The target is an (S)-ureidoglycine aminohydrolase cupin domain-containing protein from Pseudomonadota.

Target sequence: MQPIHFKLEGDAQFGEAKPLGKPVGVPIAQARLALNEEVPQADIGFWECTVGSFEREIMQAEYSYFLKGAGRFTPVGGETIEFKAGDSMYFSANTHGVWEVDEPVCKTYVIFKDSAQ

Starting minibinder: QFELTPEERAFYRRFPRRAMFAALDIFARRGDGDELRAALRAAGFDPDEFERFKRAFRARHGDEAIYEFFLYYQT

This is the structural model for those sequences.
Amino acid sequence: MQPIHFKLEGDAQFGEAKPLGKPVGVPIAQARLALNEEVPQADIGFWECTVGSFEREIMQAEYSYFLKGAGRFTPVGGETIEFKAGDSMYFSANTHGVWEVDEPVCKTYVIFKDSAQ
Amino acid sequence: QFELTPEERAFYRRFPRRAMFAALDIFARRGDGDELRAALRAAGFDPDEFERFKRAFRARHGDEAIYEFFLYYQT
């Protein structure tokens, strides 16, 4: 069985930039995705995001590793978590919160699918 | 933030991310329905099923809501 080789080489692999979540103030963060692969248990790929703040719900559990960037995530009812390149984060399904991106982010993600759905 | 029904949440969880991002790109460019249907088939999702979801979702949440929904919940 052949492994999937994710090789992020440059800008041409990313899709169109789009606003994120519910923006909080200015500037309005823009996100792009690259190399998304769907496997039986997860979606795996790369995500870039420009500077800005936004609310969103992370509906499916997610593990992410930050290749570039810096900022914060504040979950509803929880404490603010500062992140930077080299960090990783795990989000349980249905985590609501506010992202604050201070330096443009690139992260790789694993988004887990619900087996019952 | 949307108040989603269980059916709407289930749709999101099974809707391929490739299909969602293709739809977002097309919505942002104001692309036509034929372009959207082709992109959905390329991503492995039945365009007729998506159209039924889109119609019901707009009826419940408003005409622009599906774009805002995908933006709110994307990674």

All structures are computer models, and every effect on binding is predicted from them, not measured.

## Variant 1

Mutating the binder with M20K, F21W and I26H gives a predicted gain over the starting design. In helix 2, F21 rests only on target L33, whereas the larger indole of W21 also reaches target K18, A31 and R32. K20 adds a hydrogen bond to target Q60 as binder R13 and R17 lose theirs, and position 26 stays out of steady contact. Broader packing plausibly helps, though no mutation is isolated. This variant becomes the baseline, the running best on which variants are built.

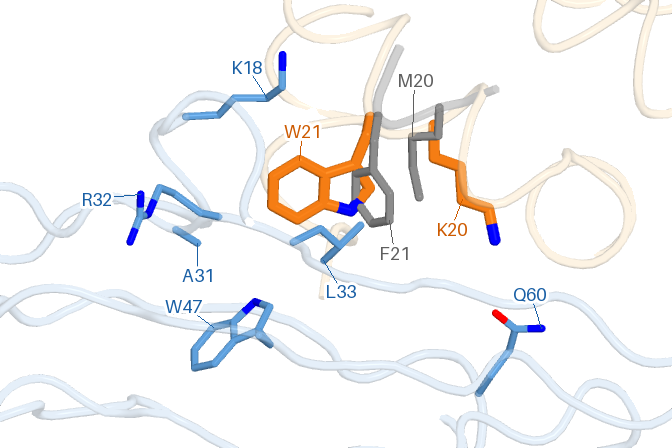
F21W and M20K near target K18, A31, R32, L33 and Q60, with old side chains gray, new ones orange and target residues blue. In every panel, a dashed line is a polar contact in that particular model; the description keeps to bonds found in a majority of the models.

## Variant 2

Y12I, R13E and D25V together bring a large predicted loss. In the baseline, Y12 lies against target M59, R13 against target Q60, and D25 forms a salt bridge with target K18. Valine cannot keep that ion pair, but the variant has no reliable modelled placement, so the cause is uncertain.

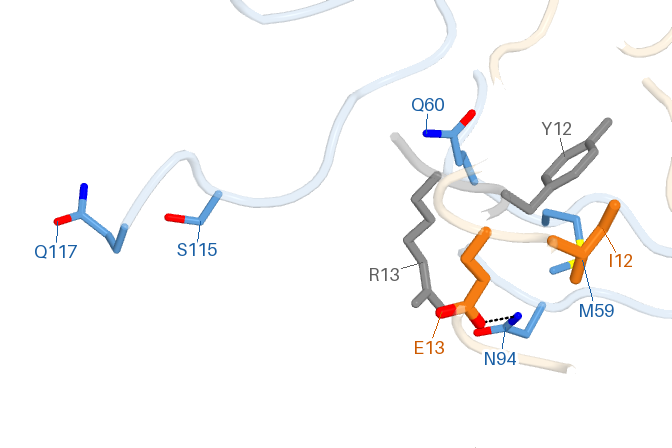
R13E and Y12I beside target M59, Q60 and N94.

## Variant 3

With L4Y, R18V and R30M, the design is predicted to bind worse. R18 hydrogen-bonds to the backbone of target N36, which valine only leans against, and binder K20 loses its bond to target Q60. Positions 4 and 30 make little or no contact, so the missing hydrogen bonds are the likelier cause.

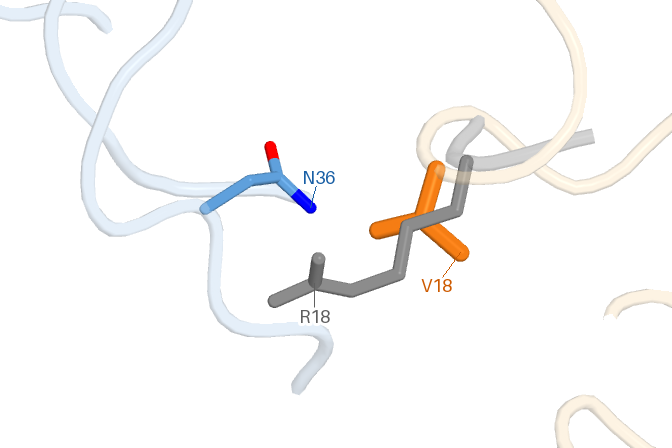
R18V next to target N36.

## Variant 4

The combination of E7A, Y12A and W21R is predicted to bind far worse, and cannot be placed with confidence. E7 has no lasting partner, but Y12 covers target M59 and W21 the patch around target L33. Removing both rings probably costs substantial nonpolar packing.

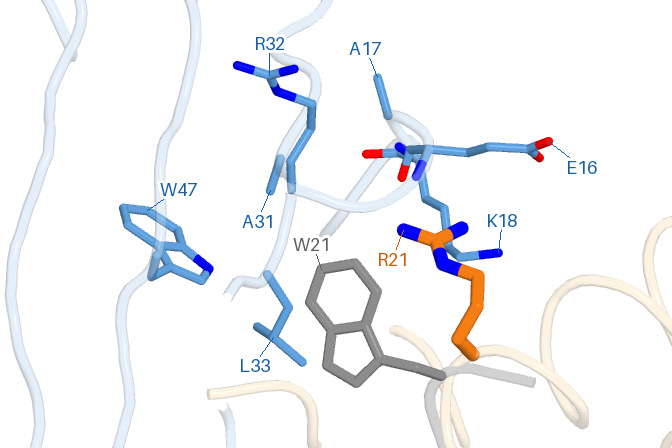
W21R, superimposed on the baseline's pose, near target K18, A31, R32 and L33.

## Variant 5

R9T, R17Q and L71P produce a large predicted loss, leaving no dependable model of the complex. Threonine cannot reproduce the salt bridge from R9 to target E57, and proline may disturb the backbone pairing of L71 with target G21. R17, wedged between target L33, N36, D43, Y109 and I111, changes too, so the effects cannot be separated.

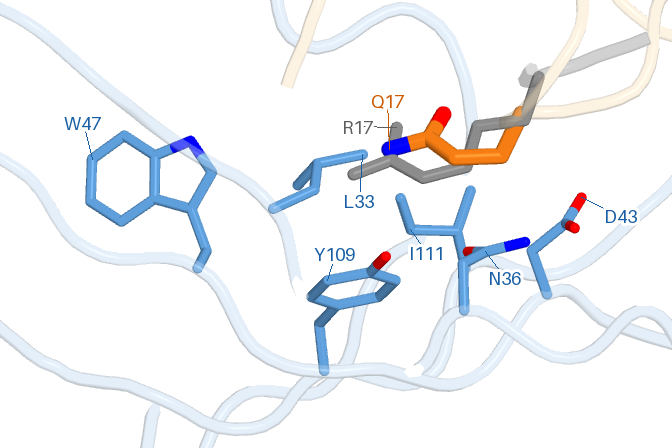
R17Q among target L33, N36, D43, Y109 and I111.

## Variant 6

Y12I alone is predicted to bind worse. Isoleucine still touches target M59, but binder R17 stops packing against target N36, and K20 loses its hydrogen bond to target Q60. An aromatic face often pairs well with methionine, and may seat helix 1 better than a branched chain does.

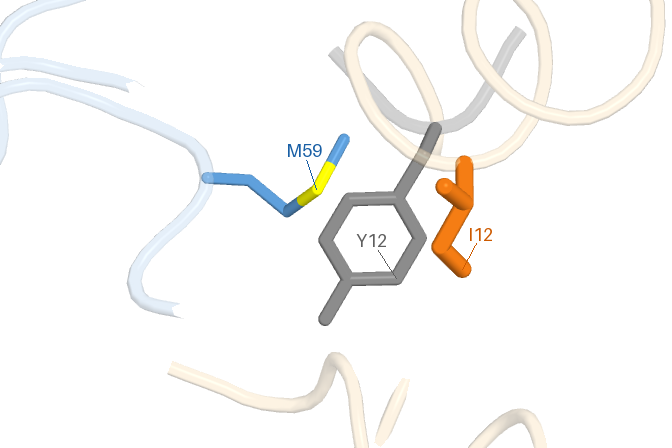
Y12I beside target M59.

## Variant 7

R17Q, L71M and Q74I yield a predicted gain and enter the baseline. In the binder's tail, I74 adds nonpolar contact with target L20 while keeping the backbone hydrogen bond to target R56. Q17 retains most of arginine's neighbours, trading hydrogen bonds with target N36 and Y109 for one from its backbone to target D43. M71 preserves the pairing with target G21. Binder P16 and T75 also settle against target E38 and W47, respectively, so the benefit may have several sources.

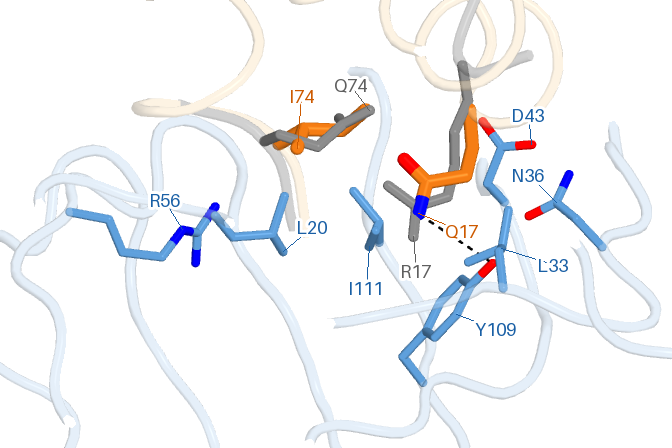
R17Q and Q74I with target L20, L33, N36, D43, R56 and Y109.

## Variant 8

R13Y causes a large predicted loss. R13, in helix 1, lies along target Q60 and bonds to it through the binder backbone. A rigid ring may not fit where flexible arginine does, although the variant's position is too uncertain to confirm this.

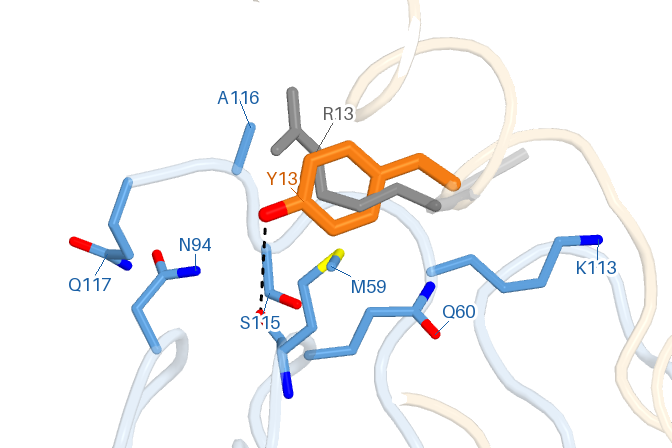
R13Y near target M59, Q60 and N94.

## Variant 9

R29K leaves predicted binding about the same and is not kept. Neither side chain steadily engages the target from this part of helix 2, and the charge is conserved.

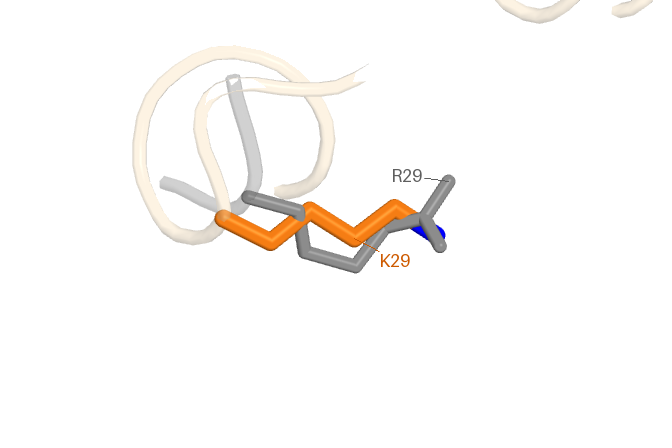
R29K, with no target residue close enough to draw.

## Variant 10

A variant carrying R13E, R18A and Y72R is predicted to bind far worse, and no trustworthy arrangement emerges. The mutations reverse a charge beside target Q60, remove the hydrogen-bond donor to target N36, and replace a ring nestled against target K22, E55, R56 and E57. Any of these could contribute.

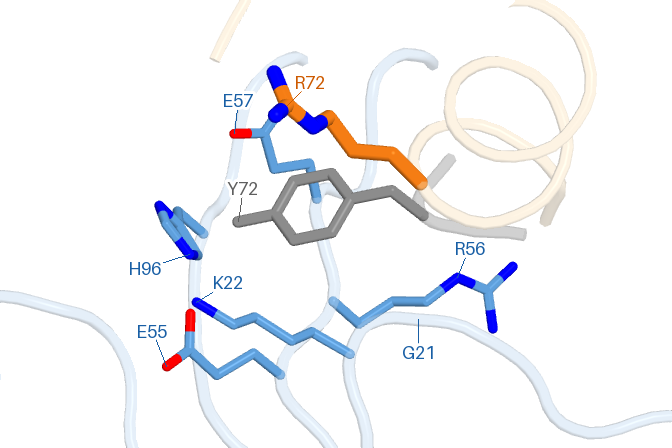
Y72R among target K22, E55, R56, E57 and H96.

## Variant 11

For A28L, the result is a predicted loss. Both side chains meet target K18 from helix 2. Binder W21 regains a contact with that lysine, lost in variant 7, while Q17 parts from target L33, suggesting that the extra bulk nudges the helix.

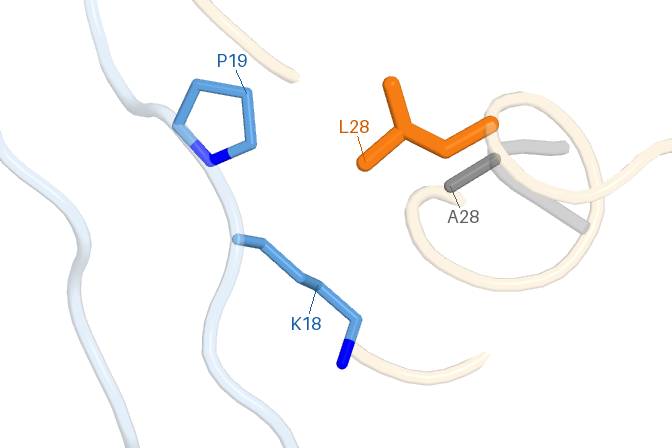
A28L beside target K18 and P19.

## Variant 12

The reversion I74Q is predicted to bind worse. Both residues touch target L20 and keep the backbone bond to target R56, and binder Y73 even gains a hydrogen bond to target E57. The difference probably lies in the quality of packing, since isoleucine suits a leucine neighbour better than a polar amide does. This supports a role for Q74I in variant 7.

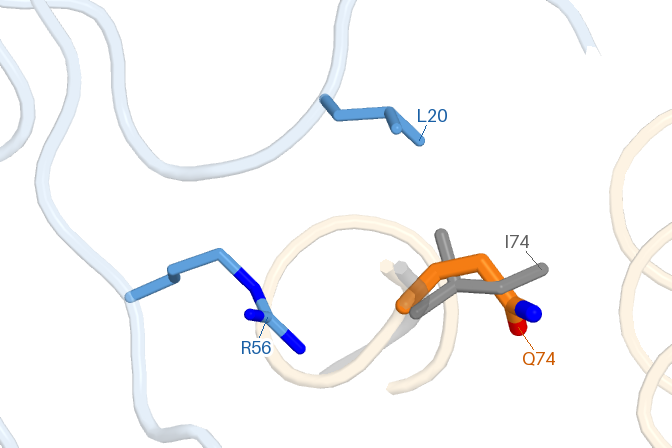
I74Q with target L20 and R56.

## Variant 13

F15M gives a large predicted gain and joins the baseline. Neither residue makes persistent target contact from the loop before helix 2. Binder W21 recovers its contact with target K18, but it also does so in variants 11 and 12, so the contacts do not explain the result. An indirect effect on the loop's shape is possible.

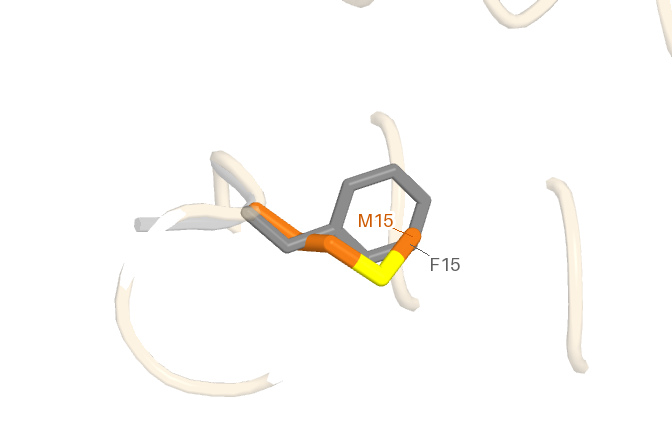
F15M, with no target residue within drawing range.

## Variant 14

Combining R9I, W21R and I74F leads to a large predicted loss, with the binding geometry unresolved. R9I removes the charge paired with target E57, W21R replaces the ring spanning target L20 and L33, and I74F adds bulk near target L20. Their individual costs are unknown.

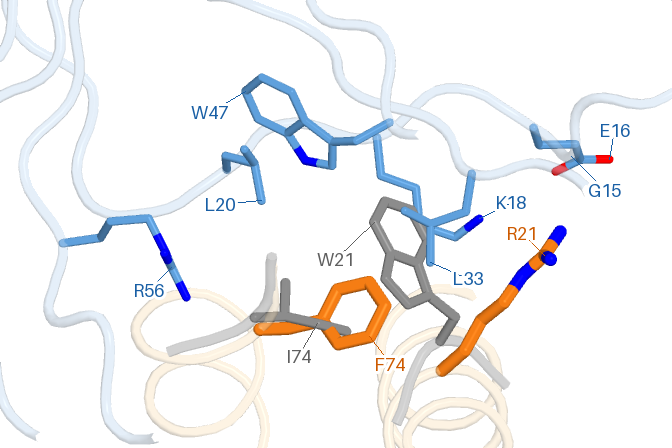
W21R and I74F near target K18, L20, L33 and R56.

## Variant 15

With W21R, A22L and T75N, the design is predicted to bind far worse. Of tryptophan's partners, R21 keeps only target L33. The terminal N75 still touches target I111, but lacks threonine's contact with target W47 and hydrogen bonds to target R56 and E62. Position 22 remains unengaged. Helix 2 and the tail both appear to lose their grip.

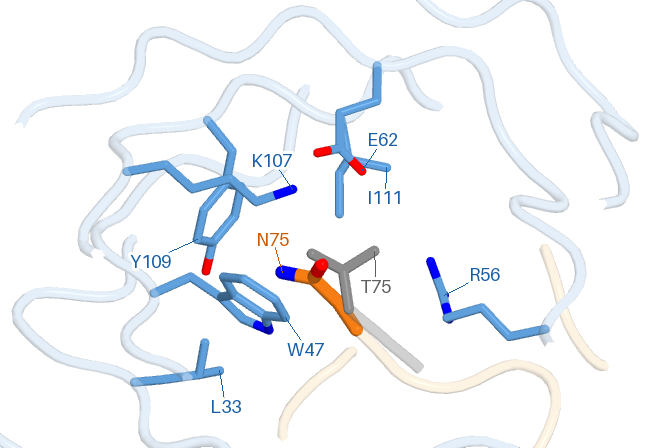
T75N among target W47, R56, E62 and I111.

## Variant 16

Y73H is predicted to be roughly neutral, and the baseline keeps tyrosine. In helix 5, either ring lies against target E57 and M59, with the backbone bonded to target R56. Histidine's added hydrogen bond to target E57 brings no evident benefit, perhaps because it replaces bonds to water.

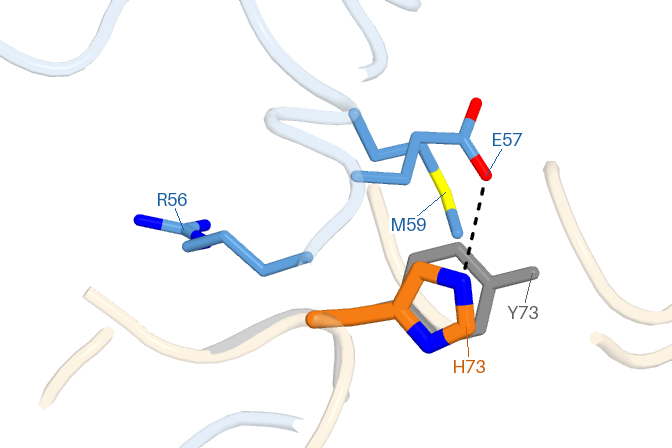
Y73H beside target R56, E57 and M59.

## Variant 17

Y72K results in a large predicted loss. Y72 fits against target K22, E55, R56, E57 and H96, hydrogen-bonding to target E55 and H96 and pairing backbones with target E57. Lysine merely grazes the site. Despite the nearby glutamates, a positive charge seems a poor substitute for tyrosine's ring and hydroxyl.

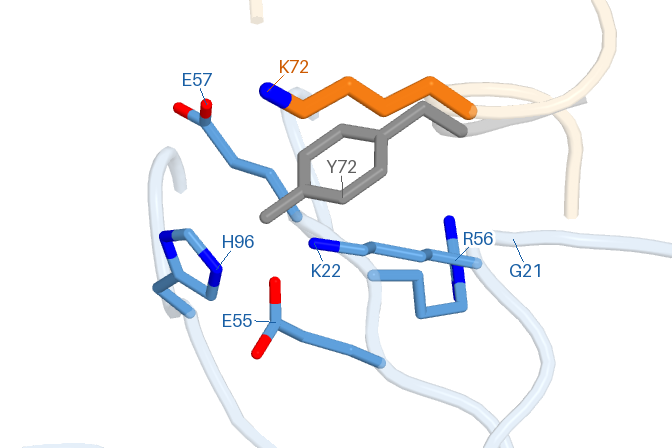
Y72K among target K22, E55, R56, E57 and H96.

## Variant 18

The variant with R9Y, Y73H and I74Q is predicted to bind far worse. Y9 keeps contact with target M59 but forfeits the salt bridge to target E57 and hydrogen bond to target N94. Q74 loses its backbone bond to target R56. Singly, Y73H is neutral and I74Q unfavorable, so R9Y plausibly deepens the loss.

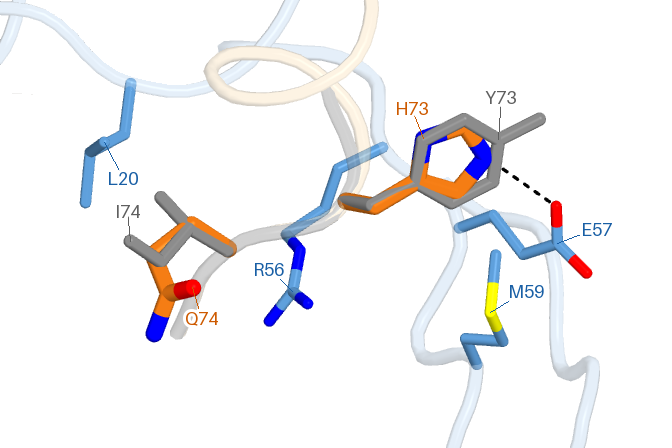
Y73H and I74Q with target L20, R56, E57 and M59.

## Variant 19

R9A, Q17R and K20L add up to a large predicted loss. A9 only brushes target M59, giving up the bonds to target E57 and N94. Binder L20 cannot hydrogen-bond to target Q60 as lysine does, though R17 takes over that partner. Since earlier baselines accommodate R17, the missing salt bridge is a plausible, unproven cause.

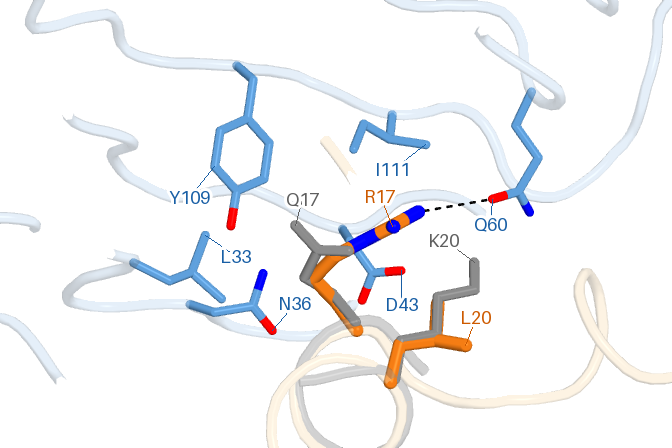
Q17R and K20L near target L33, N36, D43, Q60 and I111.

## What the predictions favor

The best design is variant 13, which carries F15M, R17Q, M20K, F21W, I26H, L71M and Q74I and is predicted to bind far better than the start.

Final sequence: QFELTPEERAFYRRMPQRAKWAALDHFARRGDGDELRAALRAAGFDPDEFERFKRAFRARHGDEAIYEFFMYYIT

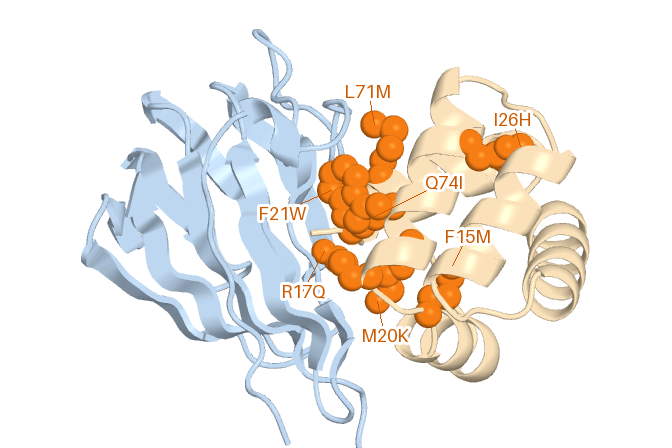
The final complex, with the target pale blue, the binder pale orange and side chains that differ from the start as orange spheres.

At the binder's C-terminal end, the predictions favor backbone hydrogen bonds to target G21, R56 and E57, tyrosine at 72 beside target E55 and H96, and nonpolar isoleucine at 74 against target L20. Position 73 accepts tyrosine or histidine. Single mutations also support an aromatic ring at 12 against target M59, arginine at 13 beside target Q60, a small residue at 28, and methionine at 15, despite its lack of steady contact.

Combined mutations suggest, less firmly, a broad ring at 21 over target L33, arginine at 9 for target E57, and threonine at 75 near target W47, R56 and E62. They also point to polar residues at 17, 18 and 20, facing target D43, N36 and Q60, respectively. The predictions argue against exchanging the rings at 21 and 72 for flexible cations, enlarging position 28, making position 74 polar, or giving up the charge at position 9.